Designing an antibody Fv against a bacterial HIT domain protein

How do you grip a surface that has so few side chains to hold? This site, on a bacterial HIT domain-containing protein, centres on an alanine-rich helix end running into a pair of glycines, so much of what it offers is backbone. A leucine and a proline add a little hydrophobic surface, and a cluster of acidic residues lies alongside, with an arginine nearby. All structures and binding outcomes here are computed predictions, and none has been measured.

Target sequence: MSDDCVFCTIAAGGLPADLVHEDDLFMAFRPLENLADVHALVIPRAHVSSIADVASLNDATRARMPVFIAAVASRLGLDAGGYRVVTNHGPDARQSVFHLHWHVLGGQALSESM

Starting Fv: VH: EVQLQQSGAELVRPGASVKLSCTASGFTISSSDMHWVKQRPEQGLEWIGRIWLKYDLLEYDPSFQGKATITADTSSNTAYLELSSLTSEDTAVYYCTRGSVKRPLAMDYWGQGTSVTVSS VL: DIQMTQSPASLSASVGETVTITCRASGNIIKYLAWYQQKQGKSPQLLVYNTNNLEDGVPSRFSGSGSGTQYSLKINSLQPEDFGSYYCQHGRANTPSTFGGGTKLEVK

This is the structural model for those sequences.
Amino acid sequence: MSDDCVFCTIAAGGLPADLVHEDDLFMAFRPLENLADVHALVIPRAHVSSIADVASLNDATRARMPVFIAAVASRLGLDAGGYRVVTNHGPDARQSVFHLHWHVLGGQALSESM
Amino acid sequence: EVQLQQSGAELVRPGASVKLSCTASGFTISSSDMHWVKQRPEQGLEWIGRIWLKYDLLEYDPSFQGKATITADTSSNTAYLELSSLTSEDTAVYYCTRGSVKRPLAMDYWGQGTSVTVSS
Amino acid sequence: DIQMTQSPASLSASVGETVTITCRASGNIIKYLAWYQQKQGKSPQLLVYNTNNLEDGVPSRFSGSGSGTQYSLKINSLQPEDFGSYYCQHGRANTPSTFGGGTKLEVK
């Protein structure tokens, strides 16, 4: 399962990433191409395909995930200006990596399109 | 069954070069994180570097930059370690290893080792 | 770069005893740590990865623990086949992988 997942490999320390923040359950790193002036990806180290499967995560991971996301946004300096947190599931959302990840976007006025 | 079969012992002179081979069976090295490790007689383990063709990744310990060259050949399913400008400090057993499927920088399979003796 | 300090360097113990080997990292390695066993004349074999995950086929008398900079391998109720050398290892992309200096476990 996780041996074909690039985000699992990043979380295991096998591939380099432009780290923003991390702890024992999560990582945050910058993507190769930004969608906003400030952009980070947040992942659980445990593999789940999307938000649709979060029930399979343990309680600590589920409980700490929004706290970690908020800490990442704060570390990126986004508290005053605001930010958007997005995760995608399935083809209509154009999910391309099947490991749950959150986009933290800010540092500019963001499009009103959702 | 996963196996790593390494080439035979080498007796070489100072200043020469040697190229060691490691042939994999039971898996493809093109998709695997392959490492080389040195062990001098009665000494501990020293990581040399790794190659992971799937991600175009090649890393070396700084102390082996210029000494070691790691390559791989997908058609023969073989990884290579070339050591140049050999000195007595290069006398050691050299292991090829595979990174764990679950944690790539933990080495779950090891070859039998190749002894290199540099004798003046 | 991370330095791994492993202790003790050698240890004598009897079959049936419980032993603990420790590794200290020079910085926080966030559980990116493995343990290996090397019997005399043989290649190393992976015992534990990611601090506390046992490799398949490793007996449950082996256990790993730790966080931050302090890590341990514990062997409960030593068996004759457990004698040999043990190494901790830290590895992460863009950082050279480093091994501890090793612990030689000998029969008393």
């Amino acid at each position: 399962m996780s041996d074909d997942c690039v985000f699992c490999t990043i979380a295991a320390g096998g591939l380099p990433a432009d780290l923003v923040h991390e702890d024992d359950l999560f990582m945050a790193f910058r993507p190769l191409e930004n969608l906003a002036d400030v952009h980070a990806l947040v992942i659980p180290r445990a593999h789940v395909s999307s938000i649709a499967d979060v029930a399979s995560l343990n309680d600590a991971t589920r409980a700490r995930m929004p706290v970690f996301i908020a800490a990442v946004a704060s570390r990126l300096g986004l508290d005053a200006g605001g930010y958007r947190v997005v995760t995608n599931h399935g083809p209509d959302a154009r999910q391309s990596v099947f490991h749950l990840h959150w986009h933290v976007l800010g540092g500019q006025a963001l499009s009103e399109s959702m | 069954e996963v196996q790593l079969q390494q080439s035979g012992a080498e007796l070489v002179r100072p200043g020469a070069s040697v190229k060691l081979s490691c042939t994999a069976s039971g898996f493809t090295i093109s998709s695997s994180d392959m490492h080389w490790v040195k062990q001098r007689p009665e000494q501990g383990l020293e990581w040399i570097g790794r190659i992971w063709l799937k991600y175009d990744l090649l890393e070396y310990d700084p102390s082996f930059q210029g000494k070691a060259t790691i390559t791989a050949d997908t058609s023969s399913n073989t990884a290579y370690l070339e050591l140049s400008s050999l000195t007595s400090e290069d006398t050691a057993v050299y292991y090829c290893t595979r990174g764990s499927v679950k944690r790539p920088l933990a080495m779950d399979y090891w070859g039998q080792g190749t002894s290199v003796t540099v004798s003046s | 770069d991370i330095q791994m300090t492993q202790s003790p360097a050698s240890l004598s113990a009897s079959v049936g005893e419980t032993v603990t080997i420790t590794c200290r990292a020079s910085g926080n390695i966030i559980k990116y740590l493995a343990w290996y066993q090397q019997k005399q004349g043989k290649s190393p074999q992976l015992l534990v990865y990611n601090t506390n995950n046992l490799e398949d086929g490793v007996p449950s008398r082996f256990s790993g623990s730790g966080s931050g900079t302090q890590y341990s391998l514990k062997i409960n109720s030593l068996q004759p086949e457990d004698f040999g050398s043990y190494y901790c290892q830290h590895g992460r992309a863009n950082t050279p992988s480093t091994f501890g200096g090793g612990t030689k476990l000998e029969v008393k």

VH and VL are the antibody's heavy and light variable domains, each numbered sequentially rather than by an antibody scheme. Every mutant is built from and compared with the parent, meaning the best design so far.

1. What does VH V101N do? This CDR-H3 valine rests against target D3, near the N-terminus. Result: the substitution is predicted to be neutral, and the parent stays. The asparagine gives up D3 and only grazes target M1 and T9, which suggests that the valine's contact is worth little.

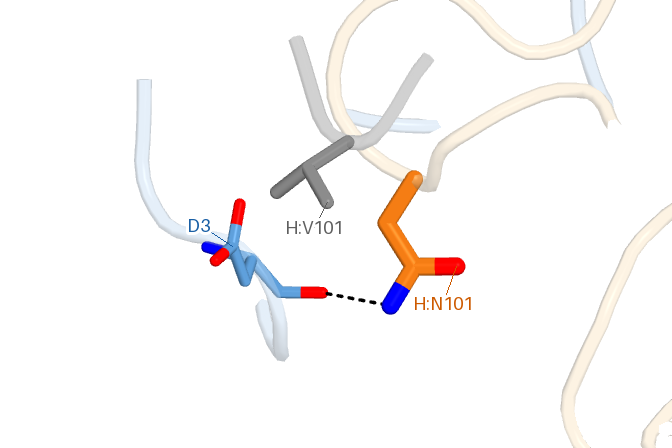
VH V101N beside target D3, with the old side chain in gray, the new one in orange and target residues in blue. The close-ups each come from a single predicted structure, whose polar contacts are dashed; the description keeps to bonds found in a majority of the models.

2. How does VH L105F fare? The leucine, also in CDR-H3, just brushes target G13 and G14. Result: predicted binding is stronger, and this mutant becomes the parent. The phenylalanine only skims G13, so direct contact does not explain the gain. Elsewhere, VL R92 no longer sits close to the like-charged target R45, so a small rearrangement may be easing repulsion.

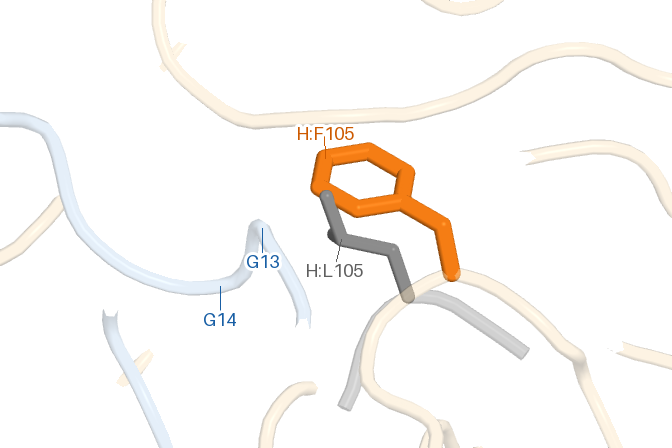
VH L105F with target G13 and G14.

3. What happens with VL R92L? This CDR-L3 arginine lies against target G13 and forms a salt bridge with target E22. Result: the predicted effect is strongly negative, and R92 stays. The model can no longer place the Fv reliably, so there are no new contacts to read. Leucine is shorter and entirely nonpolar, and probably cannot replace the way arginine engages the carboxylate.

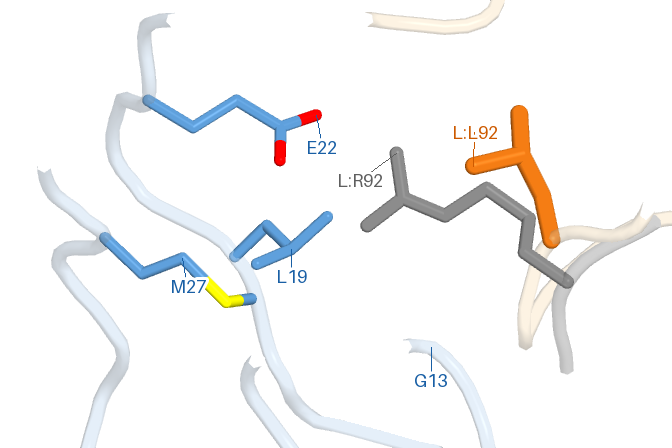
VL R92L laid onto the parent's pose, with target G13, L19, E22 and M27.

4. And VL R92Q? This puts a neutral amide in place of the same arginine, the partner of target G13 and E22. Result: predicted binding is far weaker, with no dependable binding geometry, and the parent is kept. Glutamine can donate hydrogen bonds but lacks arginine's reach and charge, so polarity alone appears insufficient.

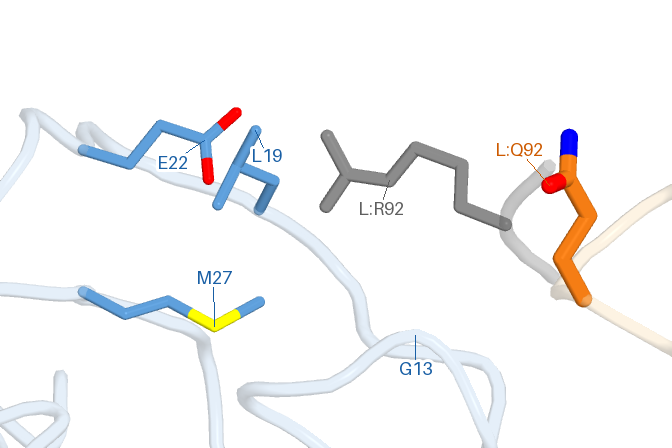
VL R92Q with target G13, L19, E22 and M27.

5. What is the effect of VL Y32R? This CDR-L1 tyrosine covers target A12 and G13 and hydrogen-bonds to the backbone of target A11 and to target R45. Result: the substitution is predicted to weaken binding, so Y32 remains. The arginine finds a salt bridge with E22, but it loses the tyrosine's contacts and brings a positive charge close to R45. The new ion pair apparently does not cover those costs.

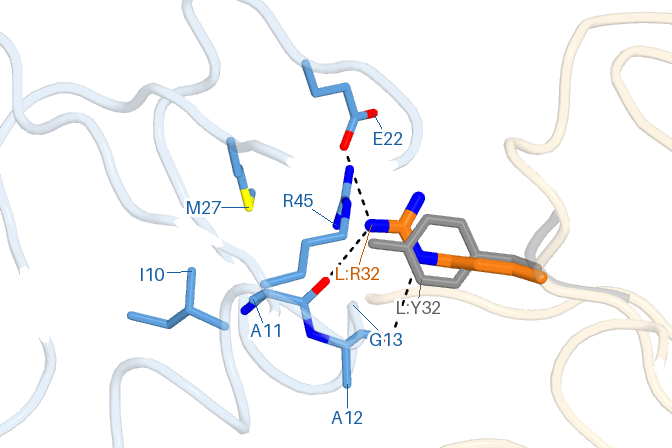
VL Y32R with target residues including A11, A12, G13, E22 and R45.

6. Does VH D56G make a difference? The aspartate is in CDR-H2 and has no consistent contact with the target. Result: predicted binding is essentially unchanged, and the parent stands. Glycine makes no steady contact either. The position seems to lie outside the working interface, where the loop tolerates losing a charge.

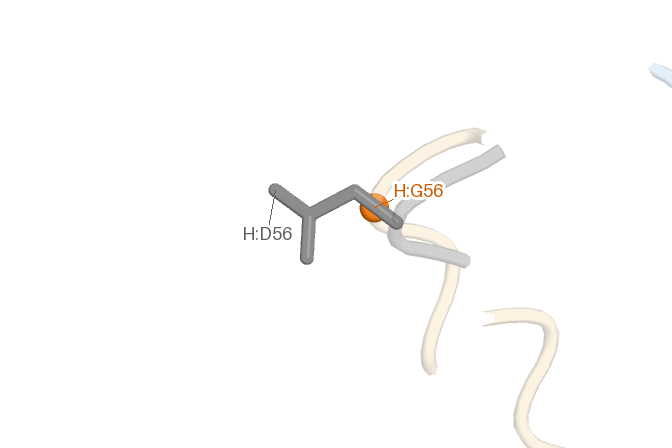
VH D56G, with no target residue near enough to be drawn.

7. What about its neighbour, with VH Y55L? The CDR-H2 tyrosine leans on target L15, just beyond the glycine pair. Result: the substitution is predicted to be severely deleterious and is dropped. The modelled complex becomes too uncertain to interpret. Leucine against leucine is reasonable chemistry, so the loss suggests that the tyrosine's length or flat ring matters beyond simple hydrophobicity.

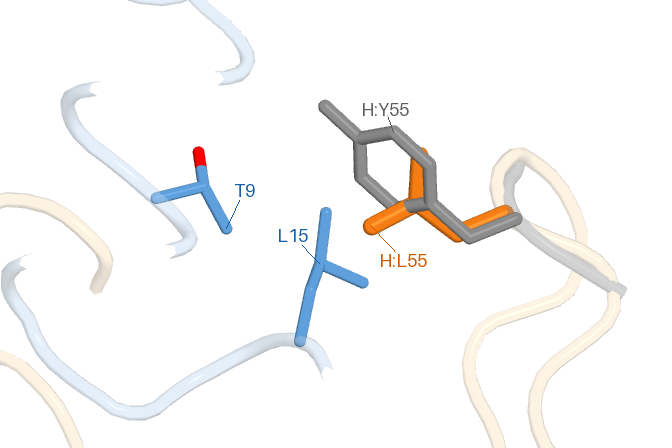
VH Y55L laid onto the parent's pose, with target T9 and L15.

8. How does VH R50Y compare with the parent? This CDR-H2 arginine hydrogen-bonds to the backbone of target G14. Result: predicted binding falls sharply, no trustworthy arrangement emerges, and R50 is retained. A long, flexible arginine is well suited to reaching an exposed backbone carbonyl. Tyrosine can also donate a hydrogen bond, but its rigid ring probably cannot deliver it to the same spot.

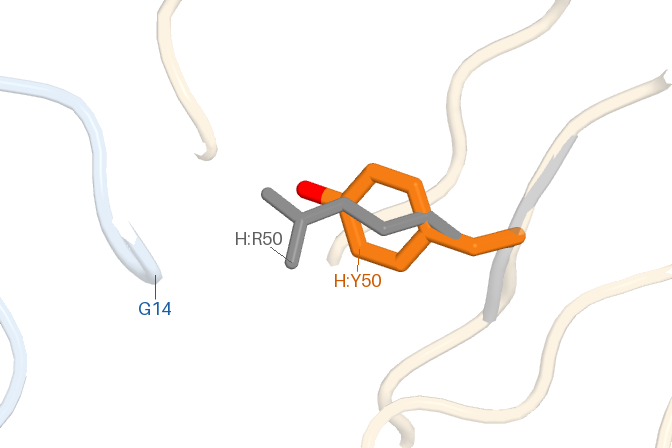
VH R50Y laid onto the parent's pose, with target G14.

9. What follows from VH W52Y, one aromatic for another? The CDR-H2 tryptophan lies across target T9 and G14. Result: the predicted effect is heavily negative, and the tryptophan stays. The mutant's position on the target is left unresolved. Glycine lets a broad ring settle directly onto the backbone, and tyrosine's smaller ring may be unable to cover both that surface and T9.

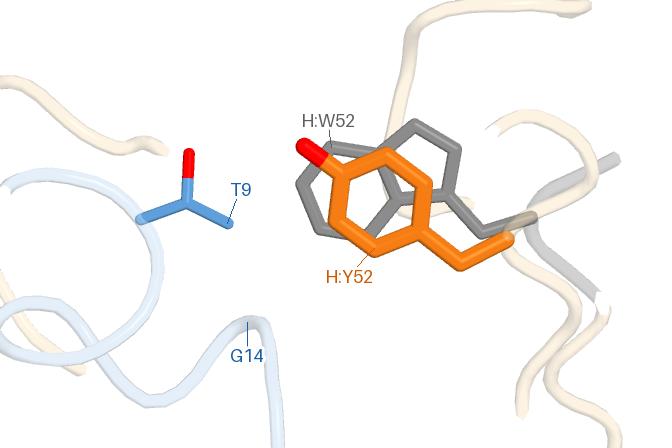
VH W52Y with target T9 and G14.

10. What does VH Y55S show? Here a small hydroxyl side chain replaces the tyrosine that contacts target L15. Result: predicted binding is much weaker, again without a reliable model of the complex, so the parent is unchanged. Serine keeps a hydroxyl and leucine kept some hydrophobic bulk, yet neither suffices. The aromatic ring is the likeliest thing both are missing.

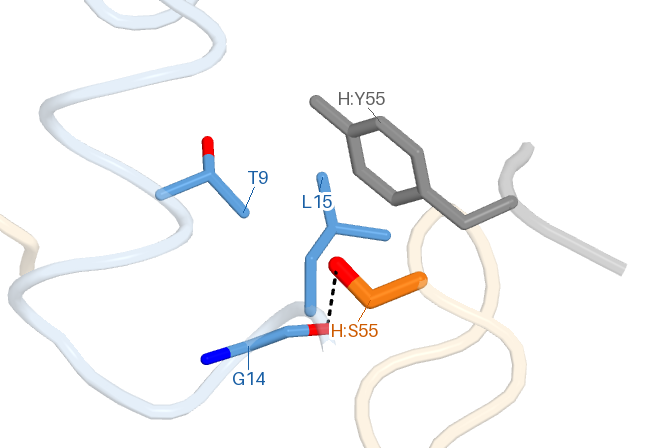
VH Y55S with target T9, G14 and L15.

11. What happens with VH V101Y? The parent still has valine at this CDR-H3 position, against target D3. Result: the substitution is predicted to be beneficial and is carried forward. The tyrosine itself makes only glancing contact with target M1 and D3, but nearby VH R103 now presses on target A12 and hydrogen-bonds to its backbone. Since asparagine was neutral here, the larger ring may help by adjusting how the loop sits.

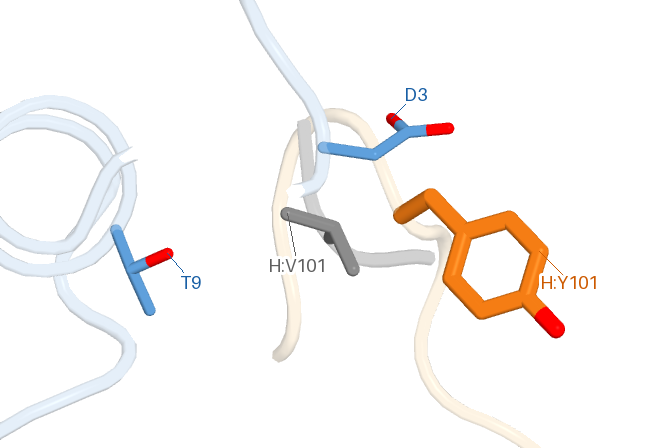
VH V101Y with target D3 and T9.

12. How does VL I30V turn out? This CDR-L1 isoleucine touches target E22, in the acidic cluster. Result: the predicted effect is negligible, and I30 is kept. Valine preserves the E22 contact, so the extra carbon of isoleucine seems to add little. VH R103 loses its hydrogen bond to target A12 at no evident cost, hinting that this bond is dispensable.

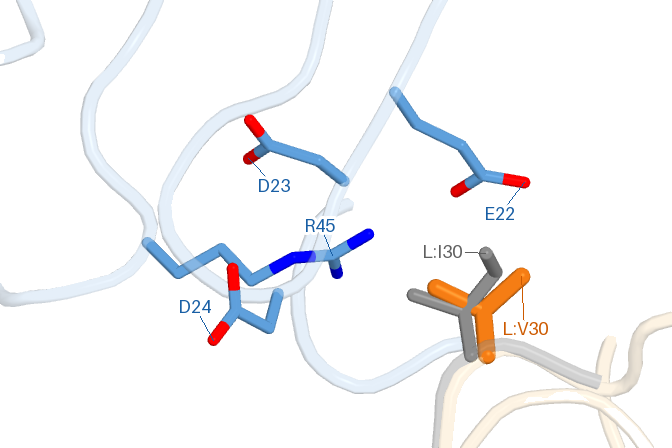
VL I30V with target E22, D23, D24 and R45.

13. What about VL R92K? Lysine puts a different positive group in place of the arginine that contacts target G13 and pairs with target E22. Result: the substitution is predicted to weaken binding greatly, leaving the docking uncertain, and it is not adopted. Charge alone is evidently not enough. Taken with leucine and glutamine, this points to a need for arginine's reach and flat guanidinium group, which can share several hydrogen bonds with a carboxylate.

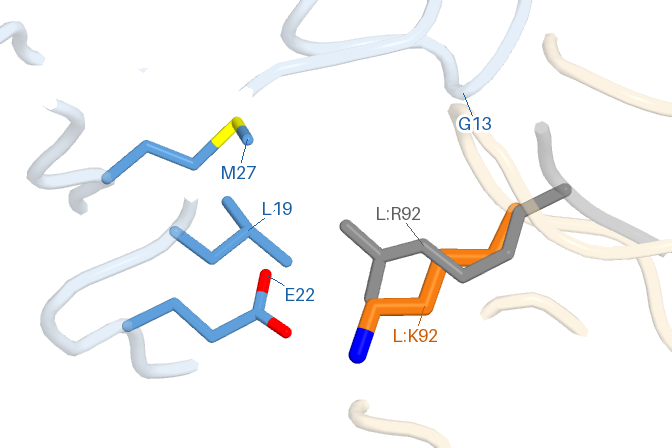
VL R92K laid onto the parent's pose, with target G13, L19, E22 and M27.

14. What does VH P104L do? The CDR-H3 proline nestles against target A12 and G14. Result: the predicted effect is negative and large, so the proline remains. No credible placement is found for the mutant. Proline is compact and restricts the loop's backbone, and leucine may both loosen the loop and crowd a close approach to these small residues.

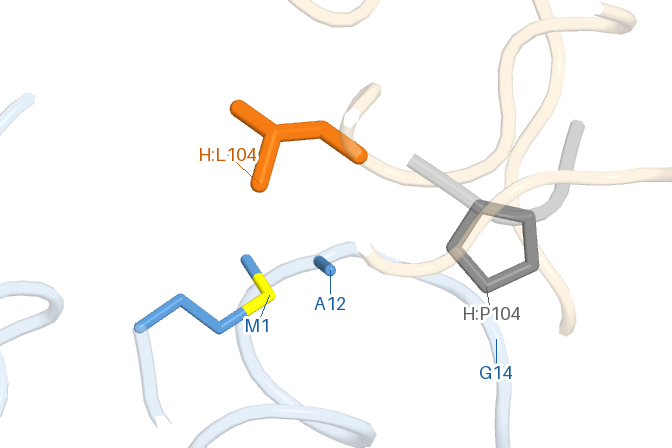
VH P104L laid onto the parent's pose, with target M1, A12 and G14.

15. How does VL N94R fare? This CDR-L3 asparagine sits against target P16. Result: predicted binding is far weaker, the model fails to settle on a complex, and N94 is kept. The modest original contact does not explain so large a loss. A long, charged side chain may fit poorly beside the nonpolar proline, or disturb neighbouring VL A93, which hydrogen-bonds to the target backbone.

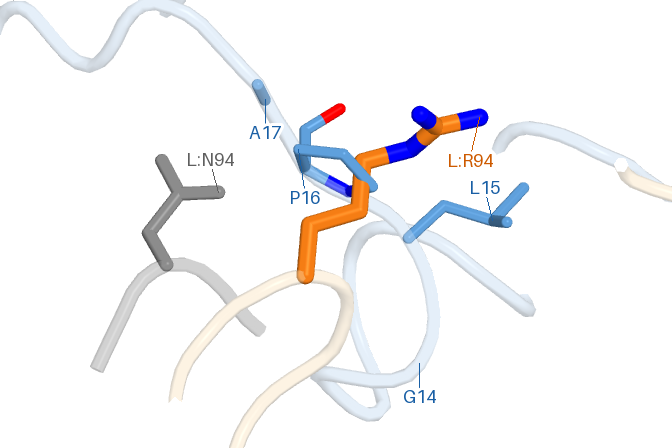
VL N94R laid onto the parent's pose, with target G14, L15, P16 and A17.

16. What is the effect of VL I30Y? A tyrosine replaces the CDR-L1 isoleucine that touches target E22. Result: the substitution is predicted to strengthen binding, and the mutant takes over as parent. The tyrosine keeps E22 and extends to target D23. Valine reached only E22 and was neutral, so the wider coverage is a plausible cause. The hydrogen bond from VH R103 to target A12 disappears here too.

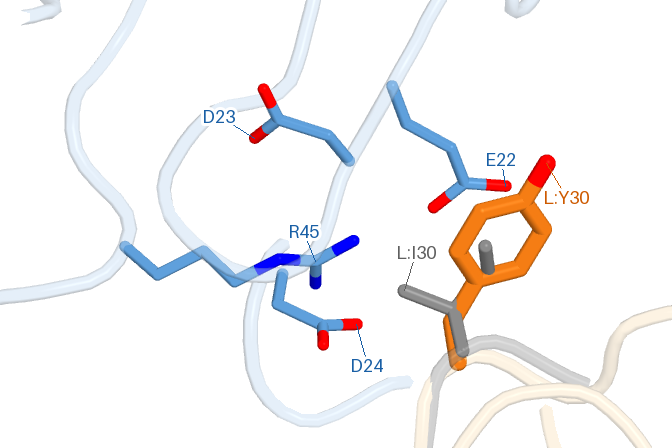
VL I30Y with target E22, D23, D24 and R45.

17. What happens with VH R103Y? In the current parent, this CDR-H3 arginine rests on target A12 without a hydrogen bond. Result: the predicted effect is positive, and the substitution is kept. Tyrosine maintains the A12 contact, while VH W52 gains target L15 and VH P104 lets go of A12. A ring may suit the small nonpolar alanine better than a charged chain does, though the slight reseating could also contribute.

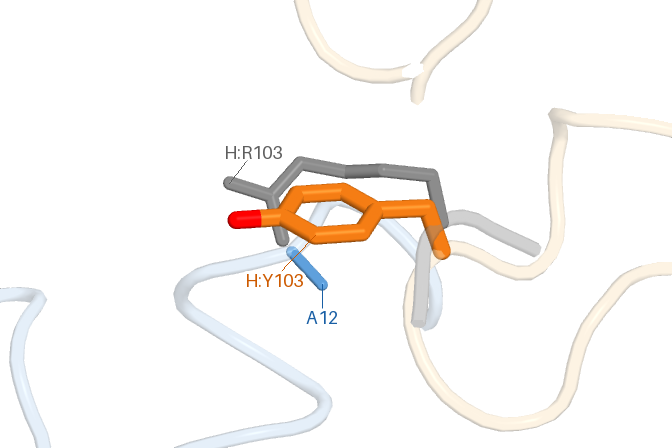
VH R103Y with target A12.

The best design overall carries VH V101Y + R103Y + L105F and VL I30Y. Its predicted binding is far stronger than that of the starting Fv, and its interface is modelled with confidence.

Final Fv: VH: EVQLQQSGAELVRPGASVKLSCTASGFTISSSDMHWVKQRPEQGLEWIGRIWLKYDLLEYDPSFQGKATITADTSSNTAYLELSSLTSEDTAVYYCTRGSYKYPFAMDYWGQGTSVTVSS VL: DIQMTQSPASLSASVGETVTITCRASGNIYKYLAWYQQKQGKSPQLLVYNTNNLEDGVPSRFSGSGSGTQYSLKINSLQPEDFGSYYCQHGRANTPSTFGGGTKLEVK

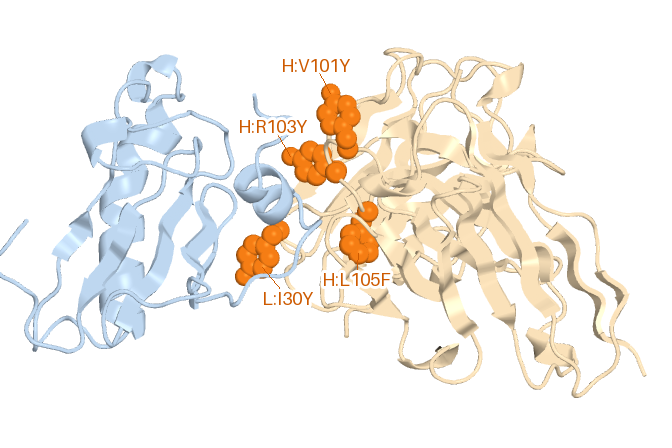
The whole final complex, with the target in pale blue, the Fv in pale orange and the side chains that differ from the start as orange spheres.

So what does this target want? The predictions favor a close fit around the helix end and glycine loop, held by hydrogen bonds to the backbone. VH R50 bonds to target G14, VL Y32 to target A11 and R45, and the backbone of VL A93, a position left untested, to target G13. Around them, the models prefer a broad tryptophan at VH 52 over target T9, G14 and L15, a tyrosine at VH 55 against L15, and a compact proline at VH 104 against G14. For target E22, they favor arginine specifically at VL 92.

The predicted gains all come from aromatic side chains around this core: tyrosine at VL 30 along target E22 and D23, tyrosine at VH 103 on target A12, and tyrosine at VH 101 and phenylalanine at VH 105, which may act indirectly. The predictions argue against shrinking the CDR-H2 rings, replacing VH R50 or P104, or introducing arginine at VL 94 or at VL 32, where it meets target R45. In the core, even conservative swaps such as VH W52Y and VL R92K are predicted to cost a great deal.